Interviewer: What is the target?

Designer: A YopX domain-containing protein from Paenibacillaceae. The binding site combines strands and loops, with several aromatic side chains among acidic and polar ones.

Interviewer: The target sequence is: MREIKFRGKRVDNGEWVYGNLIGTDAIVGEIVDFTDEYFNTEFWYRVDPKTVGQYTGLKDRNSMEIYEGDIVHIIDNGFADKNDIQDFEEWLKDEDVISHEIDDEGWITYKYSRTKDVVVMDRFPVYWLKDETFGYEGEDLIYPSDCEVIGNIHEDTGQEEEE

The starting design, an 86-residue minibinder, is: EVSFELNEELGELIAELAFDDFEDVIELAEENPDLTLIESEITNSDGDKVLKVAALTDKDGGTVVFIFAYKNGELISAIAYEQEEN

Predicted structure:
Amino acid sequence: MREIKFRGKRVDNGEWVYGNLIGTDAIVGEIVDFTDEYFNTEFWYRVDPKTVGQYTGLKDRNSMEIYEGDIVHIIDNGFADKNDIQDFEEWLKDEDVISHEIDDEGWITYKYSRTKDVVVMDRFPVYWLKDETFGYEGEDLIYPSDCEVIGNIHEDTGQEEEE
Amino acid sequence: EVSFELNEELGELIAELAFDDFEDVIELAEENPDLTLIESEITNSDGDKVLKVAALTDKDGGTVVFIFAYKNGELISAIAYEQEEN
Repeated sequence: MREIKFRGKRVDNGEWVYGNLIGTDAIVGEIVDFTDEYFNTEFWYRVDPKTVGQYTGLKDRNSMEIYEGDIVHIIDNGFADKNDIQDFEEWLKDEDVISHEIDDEGWITYKYSRTKDVVVMDRFPVYWLKDETFGYEGEDLIYPSDCEVIGNIHEDTGQEEEE
Repeated sequence: EVSFELNEELGELIAELAFDDFEDVIELAEENPDLTLIESEITNSDGDKVLKVAALTDKDGGTVVFIFAYKNGELISAIAYEQEEN
């Protein structure tokens, strides 16, 4: 059974908070105590409902938790013969190669980014990222370890400090 | 630490229900496909206190929140209320 937790942006300061969802707009911590009249939690934050996303239960290749609304690169493995490649540096760029190794015989094993990023759409899928081209059709299994979280749909594009 | 009251009664949807357990809310959602259901469960560190939470949102954006409090599996309190819009 997957862990059930949510994130949302606090309405008072815009910072992300992580925890349990009450209604559509409150994220709270663990129960400290309760009676038949009230309950206490570690924290309680009002959040913007439009930013609320559920944890998928999955982590990316860098052990980052993947939430609904995250934008991910799909990272895959490749195998090539260097002797078939005319311009190696151009090939690395054209194939979006992230890392590679070349053995003594000229075989390249490499990791590369697929050509488009995808938005994590479903709250409940364990194995599925919404991309009609590479979806549930059975030829491509998309594992969390083949993904890298690069942002989410609730943030300004191009605002990452690490570029 | 923040407290939330469990003893408020709200919402016309609740007035139409005779429910004894959290599953009755789930059945309501299953019987009414125009409602969007969000489920949540909150526990303490010992696991003996559980809040089961359901948010039912209609197509116009109105949301009713149900909170059922269990101690050692026994229902001790239940409330429902209409969520106020900001």

What are the comparisons based on?

Designer: Every structure and outcome here is computed, with nothing measured. Each mutant is built on the incumbent, the best design so far, and compared with it.

Interviewer: Take lysine in place of the binder's Gln83 and arginine in place of Glu84. In this loop, Gln83 hydrogen-bonds to the target's Thr24, while Glu84 grazes Asp25. Is the mutant predicted to bind less effectively?

Designer: Yes, less effectively, so the starting design stays. No reliable bound arrangement emerges. Losing the glutamine's hydrogen bonds may matter, but neither mutation can be singled out.

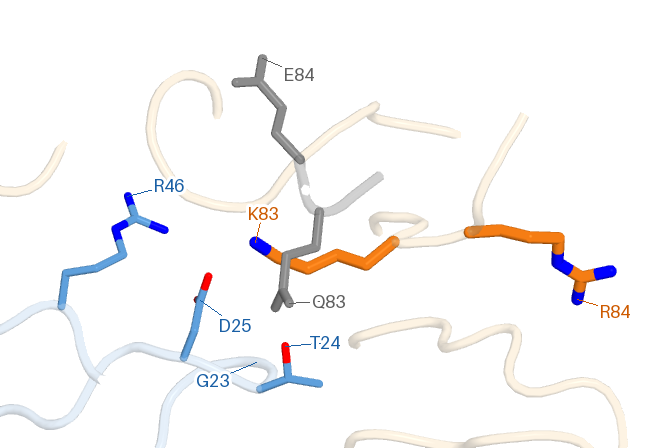
Lysine in place of Gln83 and arginine in place of Glu84 near the target's Thr24 and Asp25, with old side chains gray, new ones orange and target residues blue. Here and below, any dashes link polar atoms that lie close in one sampled model; the description keeps to bonds found in a majority of the models.

Interviewer: Where does asparagine in place of Val2 land? That binder loop residue shares a backbone hydrogen bond with the target's Thr41 and rests against Phe43 and Trp44.

Designer: Above the incumbent in the predictions, so it is carried forward. Asn2 keeps the backbone bond but gives up the aromatic contacts. A polar side chain may suit this chain end, though the contacts don't explain the gain.

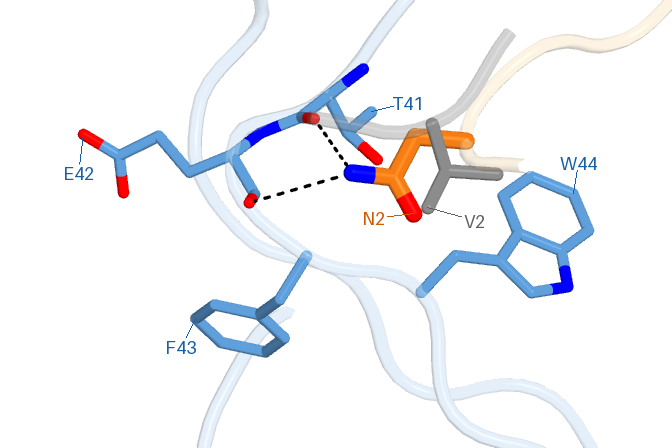
Asparagine in place of Val2, beside the target's Thr41, Phe43 and Trp44.

Interviewer: Consider threonine in place of Ser3 and arginine in place of Ser77. On the binder's first strand, Ser3 hydrogen-bonds to the target's Asn40; on the fifth, Ser77 brushes Asp36. Is affinity expected to fall or rise?

Designer: It is expected to rise, and both mutations stay. Thr3 retains the hydrogen bond and also meets the target's Tyr38, while Arg77 bonds to the backbone of Asp36. Threonine's extra methyl group and arginine's charge near an acidic loop could each help.

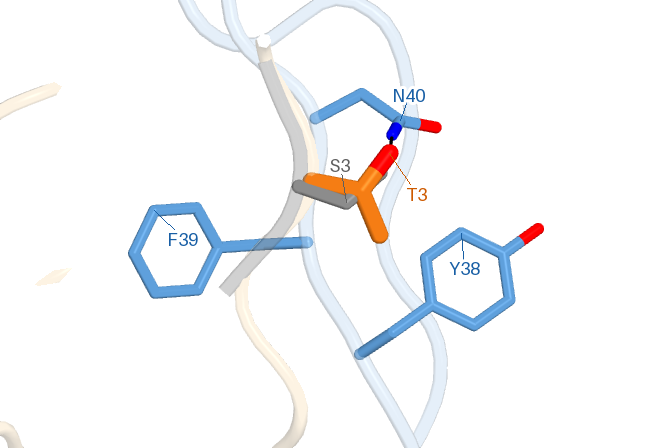
Threonine in place of Ser3, with the target's Tyr38, Phe39 and Asn40.

Interviewer: Val65, on the binder's fourth strand, lies against the target's Gly23. True or false: with alanine in its place, predicted binding falls short of the incumbent's.

Designer: True, so valine stays. Ala65 hardly reaches Gly23. Contacts appear elsewhere, including a hydrogen bond from the binder's Gln83 to the target's Asp25, but the binder's Ile38 loses the target's Leu21. Glycine has no side chain, so the binder probably has to supply the bulk here.

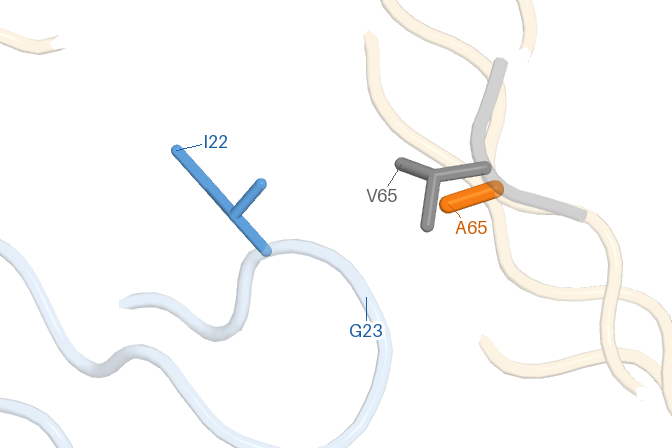
Alanine in place of Val65, facing the target's Ile22 and Gly23.

Interviewer: With aspartate in place of Glu1, the binder's first residue, does predicted binding go down? The glutamate has no consistent target contact in the incumbent.

Designer: Yes, it goes down, and the mutation is dropped. Asp1 finds no lasting partner either. The binder's Leu6 loses touch with the target's Asp36, but nothing local accounts for the result.

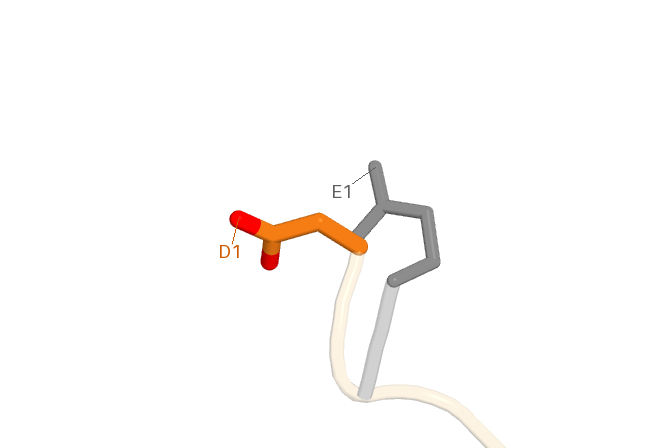
Aspartate in place of Glu1, with no target residue near enough to be drawn.

Interviewer: Now phenylalanine in place of Leu6 and threonine in place of Ala55. The binder's Leu6, in a loop, lines the target from Asp36 to Phe39 and shares a backbone bond with Glu37. Ala55, on the third strand, touches the target's Gly23. Would swapping to this mutant improve our design?

Designer: Yes, a predicted improvement, and it becomes the incumbent. The new phenylalanine keeps leucine's contacts, and Thr55 adds a hydrogen bond to Gly23's backbone. The binder's Ser40 also gains contact with the target's own Phe6. A ring among aromatics and a hydroxyl beside accessible backbone are both plausible contributors.

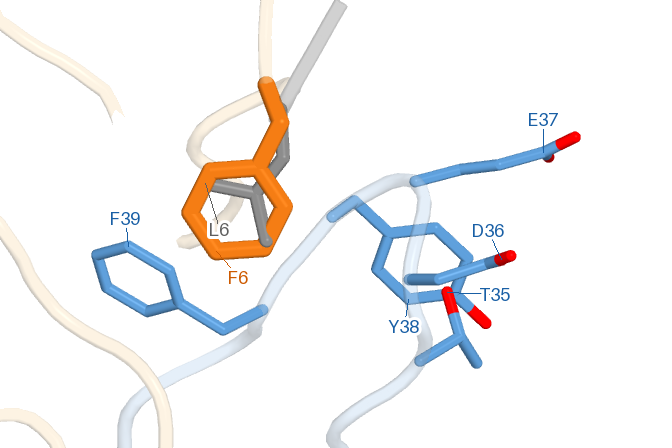
Phenylalanine in place of Leu6, along the target's stretch from Thr35 to Phe39.

Interviewer: Suppose the binder has valine in place of Asn2 and serine in place of Arg77. These currently hydrogen-bond to the backbone of the target's Thr41 and Asp36, respectively. Does that make it less effective?

Designer: Yes, it is modelled as less effective, so neither is kept. Both bonds survive, Val2 touches the target's Trp44, and Ser77 sits against Asp36. The contacts don't explain the loss, although it agrees with the earlier preference for asparagine.

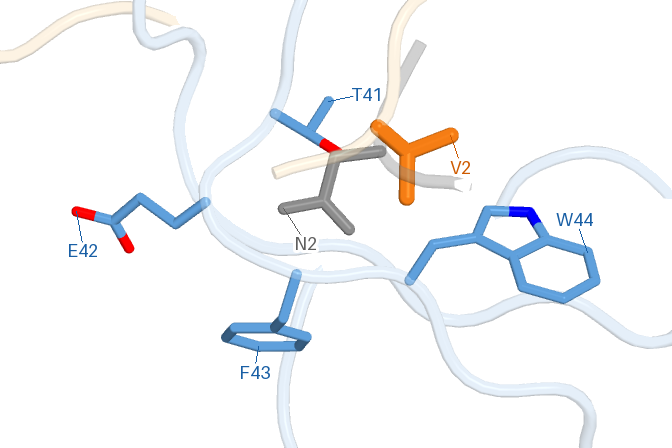
Valine in place of Asn2, next to the target's Thr41 through Trp44.

Interviewer: What about leucine in place of both Phe4 and Val53? The binder's Phe4 pairs its strand backbone with the target's Phe39 and nestles against that ring and Trp44. Val53, on the third strand, contacts the target's Ile22. Where does this mutant land?

Designer: Below the incumbent by prediction, so it is set aside. Both leucines keep the same partners. Leu4 may fit the aromatics less well than a flat ring does, or Leu53 may crowd its spot.

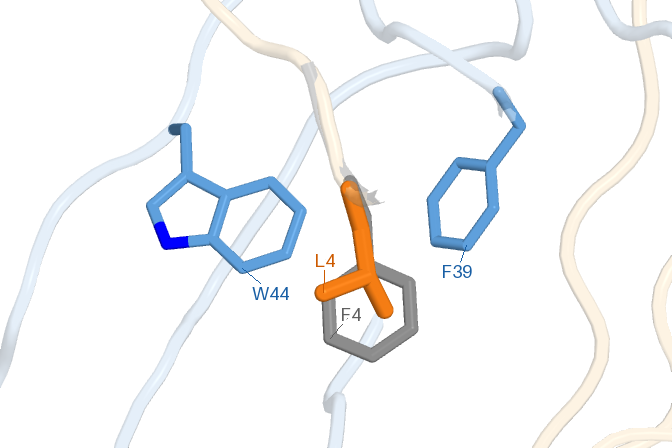
Leucine in place of Phe4, against the target's Phe39 and Trp44.

Interviewer: Next, valine in place of Glu41 and leucine in place of Ala69. On the binder's second strand, Glu41 skims the target's Asn20; on the fourth, Ala69 meets Phe34. Does the mutant lose or gain affinity?

Designer: Neither: predicted affinity is about the same, and the incumbent stands. Val41 only grazes the target's Ile4 and Asn20, and Leu69 still contacts Phe34. Extra hydrophobic surface seems to add little here, unless the mutations offset each other.

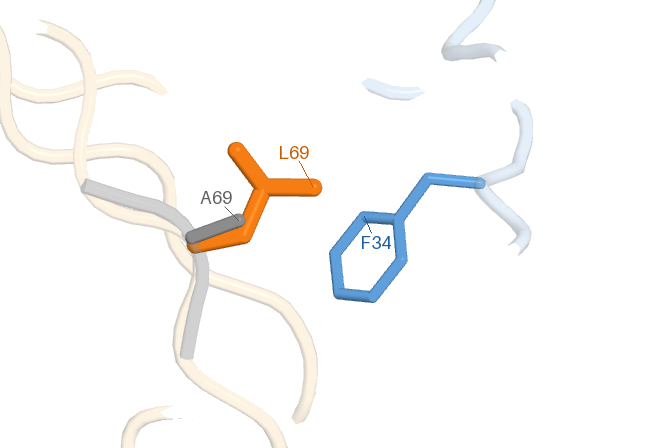
Leucine in place of Ala69, beside the target's Phe34.

Interviewer: Take tryptophan in place of the binder's Phe6, which runs along the target's Asp36 to Phe39, and valine in place of Asn44, a loop residue touching the target's Ile31. True or false: this no longer binds as well.

Designer: True, it is predicted to bind far less well, and is discarded. Trp6 additionally reaches the target's Phe34 and hydrogen-bonds to Thr35's backbone, while Val44 still touches Ile31. However, the binder's Thr43 loses its backbone bond with Ile31. Either the larger ring or the branched valine might disturb that pairing.

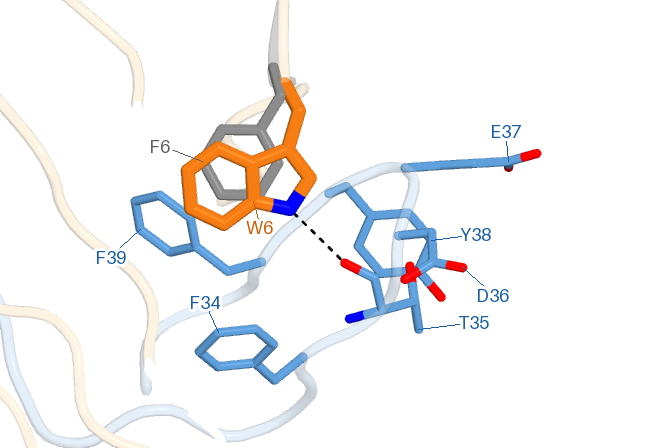
Tryptophan in place of Phe6, with the target's Phe34 through Phe39.

Interviewer: With lysine in place of Thr43 and serine in place of Asn44, does binding go down? Thr43, on the binder's second strand, pairs with the backbone of the target's Ile31, which Asn44 also touches.

Designer: No, it stays roughly level in the predictions, so the incumbent remains. Lys43 keeps the bond and Ser44 the contact. A backbone bond needs no particular side chain, which probably explains the tolerance.

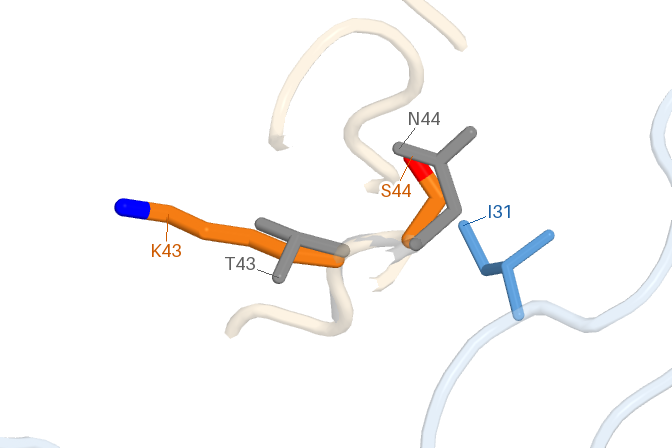
Lysine in place of Thr43 and serine in place of Asn44, near the target's Ile31.

Interviewer: Glu39, on the binder's second strand, makes only glancing contact with the target's Ile4 and Phe6. Would leucine in its place improve the design?

Designer: No, it is computed to be a lateral change and isn't adopted. Leu39 is just as peripheral, probably too distant to bury much surface. Elsewhere the binder's Leu10 meets the target's Phe39, without evident benefit.

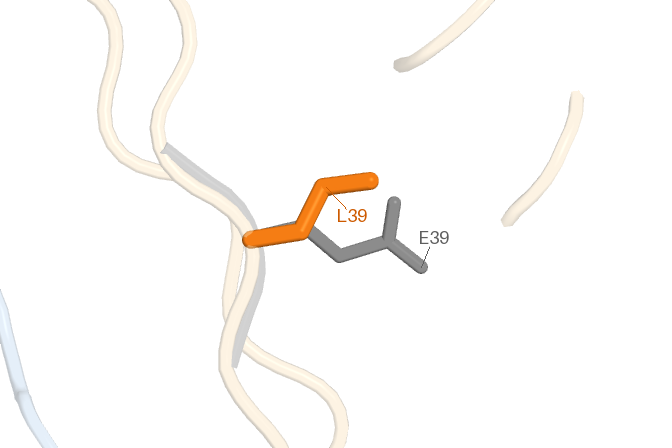
Leucine in place of Glu39, with no target residue close enough to be shown.

Interviewer: Consider valine in place of Asn2 together with leucine in place of the binder's Phe6. The former bonds to the target's Thr41, and the latter covers Asp36 to Phe39. Is the binder rendered less effective?

Designer: Yes, the prediction is for weaker binding, so both are rejected. Val2 regains the target's Phe43 and Trp44, but Leu6 misses Asp36 and Tyr38, and the binder's Ser40 loses the target's Phe6. Leucine may cover the loop less well, though valine alone could explain the drop.

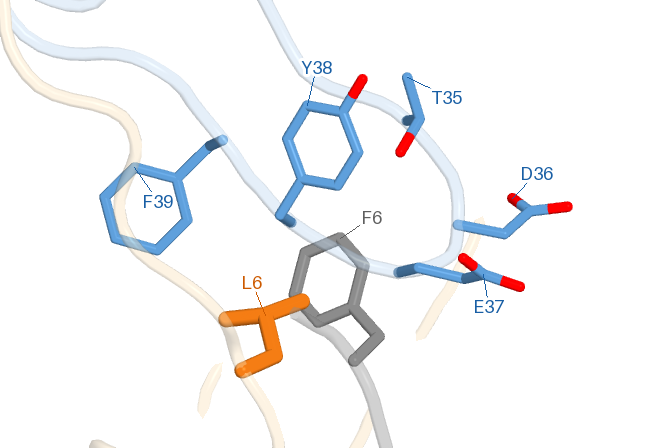
Leucine in place of Phe6, alongside the target's Thr35 through Phe39.

Interviewer: Where does valine in place of Lys49 land? This residue on the binder's third strand forms a salt bridge with the target's Asp33 in the starting design, but in the incumbent just leans on Phe34.

Designer: Above the incumbent in predicted binding, so it takes over. Val49 keeps the Phe34 contact, and the binder's Phe6 now reaches that ring too. The binder's Thr3 loses its hydrogen bond to the target's Asn40, and Val53 its contact with Ile22. A compact, strand-favoring hydrophobe probably suits Phe34 better than a flexible, charged chain.

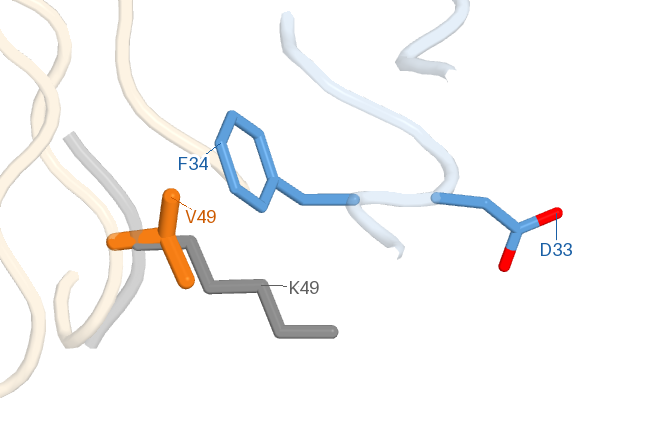
Valine in place of Lys49, by the target's Asp33 and Phe34.

Interviewer: Now valine in place of the binder's Phe6, which touches the target's Phe34 and Asp36 to Phe39, and tyrosine in place of Thr55, which hydrogen-bonds to Gly23. Is affinity lost or gained?

Designer: Predicted affinity falls sharply, and the incumbent holds. There is no trustworthy model of this complex to read contacts from. Valine may be too small for its site, tyrosine too large beside the glycine, or both.

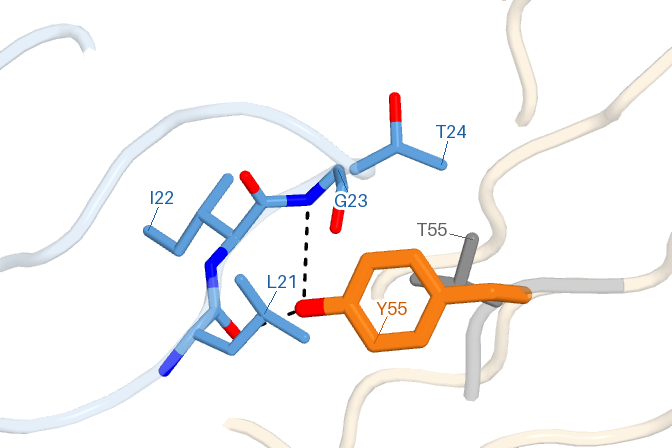
Tyrosine in place of Thr55, near the target's Leu21 through Thr24.

Interviewer: Which design is best overall?

Designer: The one carrying Asn2, Thr3, Phe6, Val49, Thr55 and Arg77. It has a confidently modelled interface and is predicted to bind far better than the start. Its sequence is: ENTFEFNEELGELIAELAFDDFEDVIELAEENPDLTLIESEITNSDGDVVLKVATLTDKDGGTVVFIFAYKNGELIRAIAYEQEEN

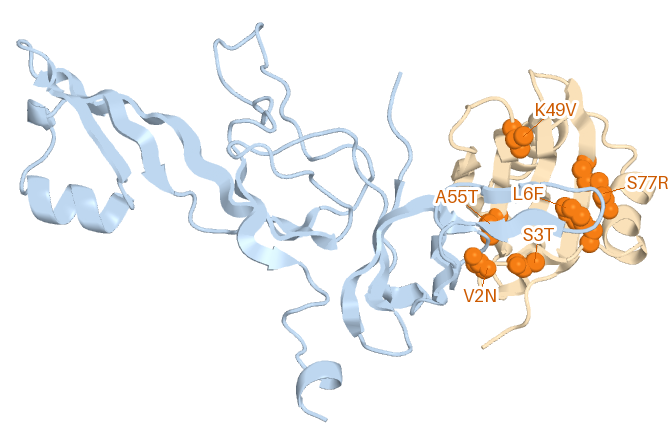
The whole final complex, with the target pale blue, the binder pale orange and side chains that differ from the start as orange spheres.

Interviewer: What does this target want from a binder?

Designer: The predictions favor backbone pairing from binder positions 2, 4, 6 and 43 to the target's Thr41, Phe39, Glu37 and Ile31, supported by hydrophobic packing. The best design has phenylalanines at 4 and 6 against the target's aromatics. Its Val49, Leu51, Ala69 and Ile76 surround the target's Phe34, while its Ile38 and Ile42 cover the target's Leu21, Ile22 and Ile31.

Asparagine at binder position 2 and valine at 49 and 65 each have support from single mutations. Threonine at 3 and 55, phenylalanine at 6 and arginine at 77 arrive in pairs, so their individual worth is less certain. Polar substitutions at 43 and 44 appear tolerated.

The predictions argue against shrinking Val65 or shortening Glu1. With the caveat of paired mutations, they also discourage replacing either phenylalanine, putting a bulky ring at 55, or giving up Gln83's hydrogen bonds to the target's Thr24.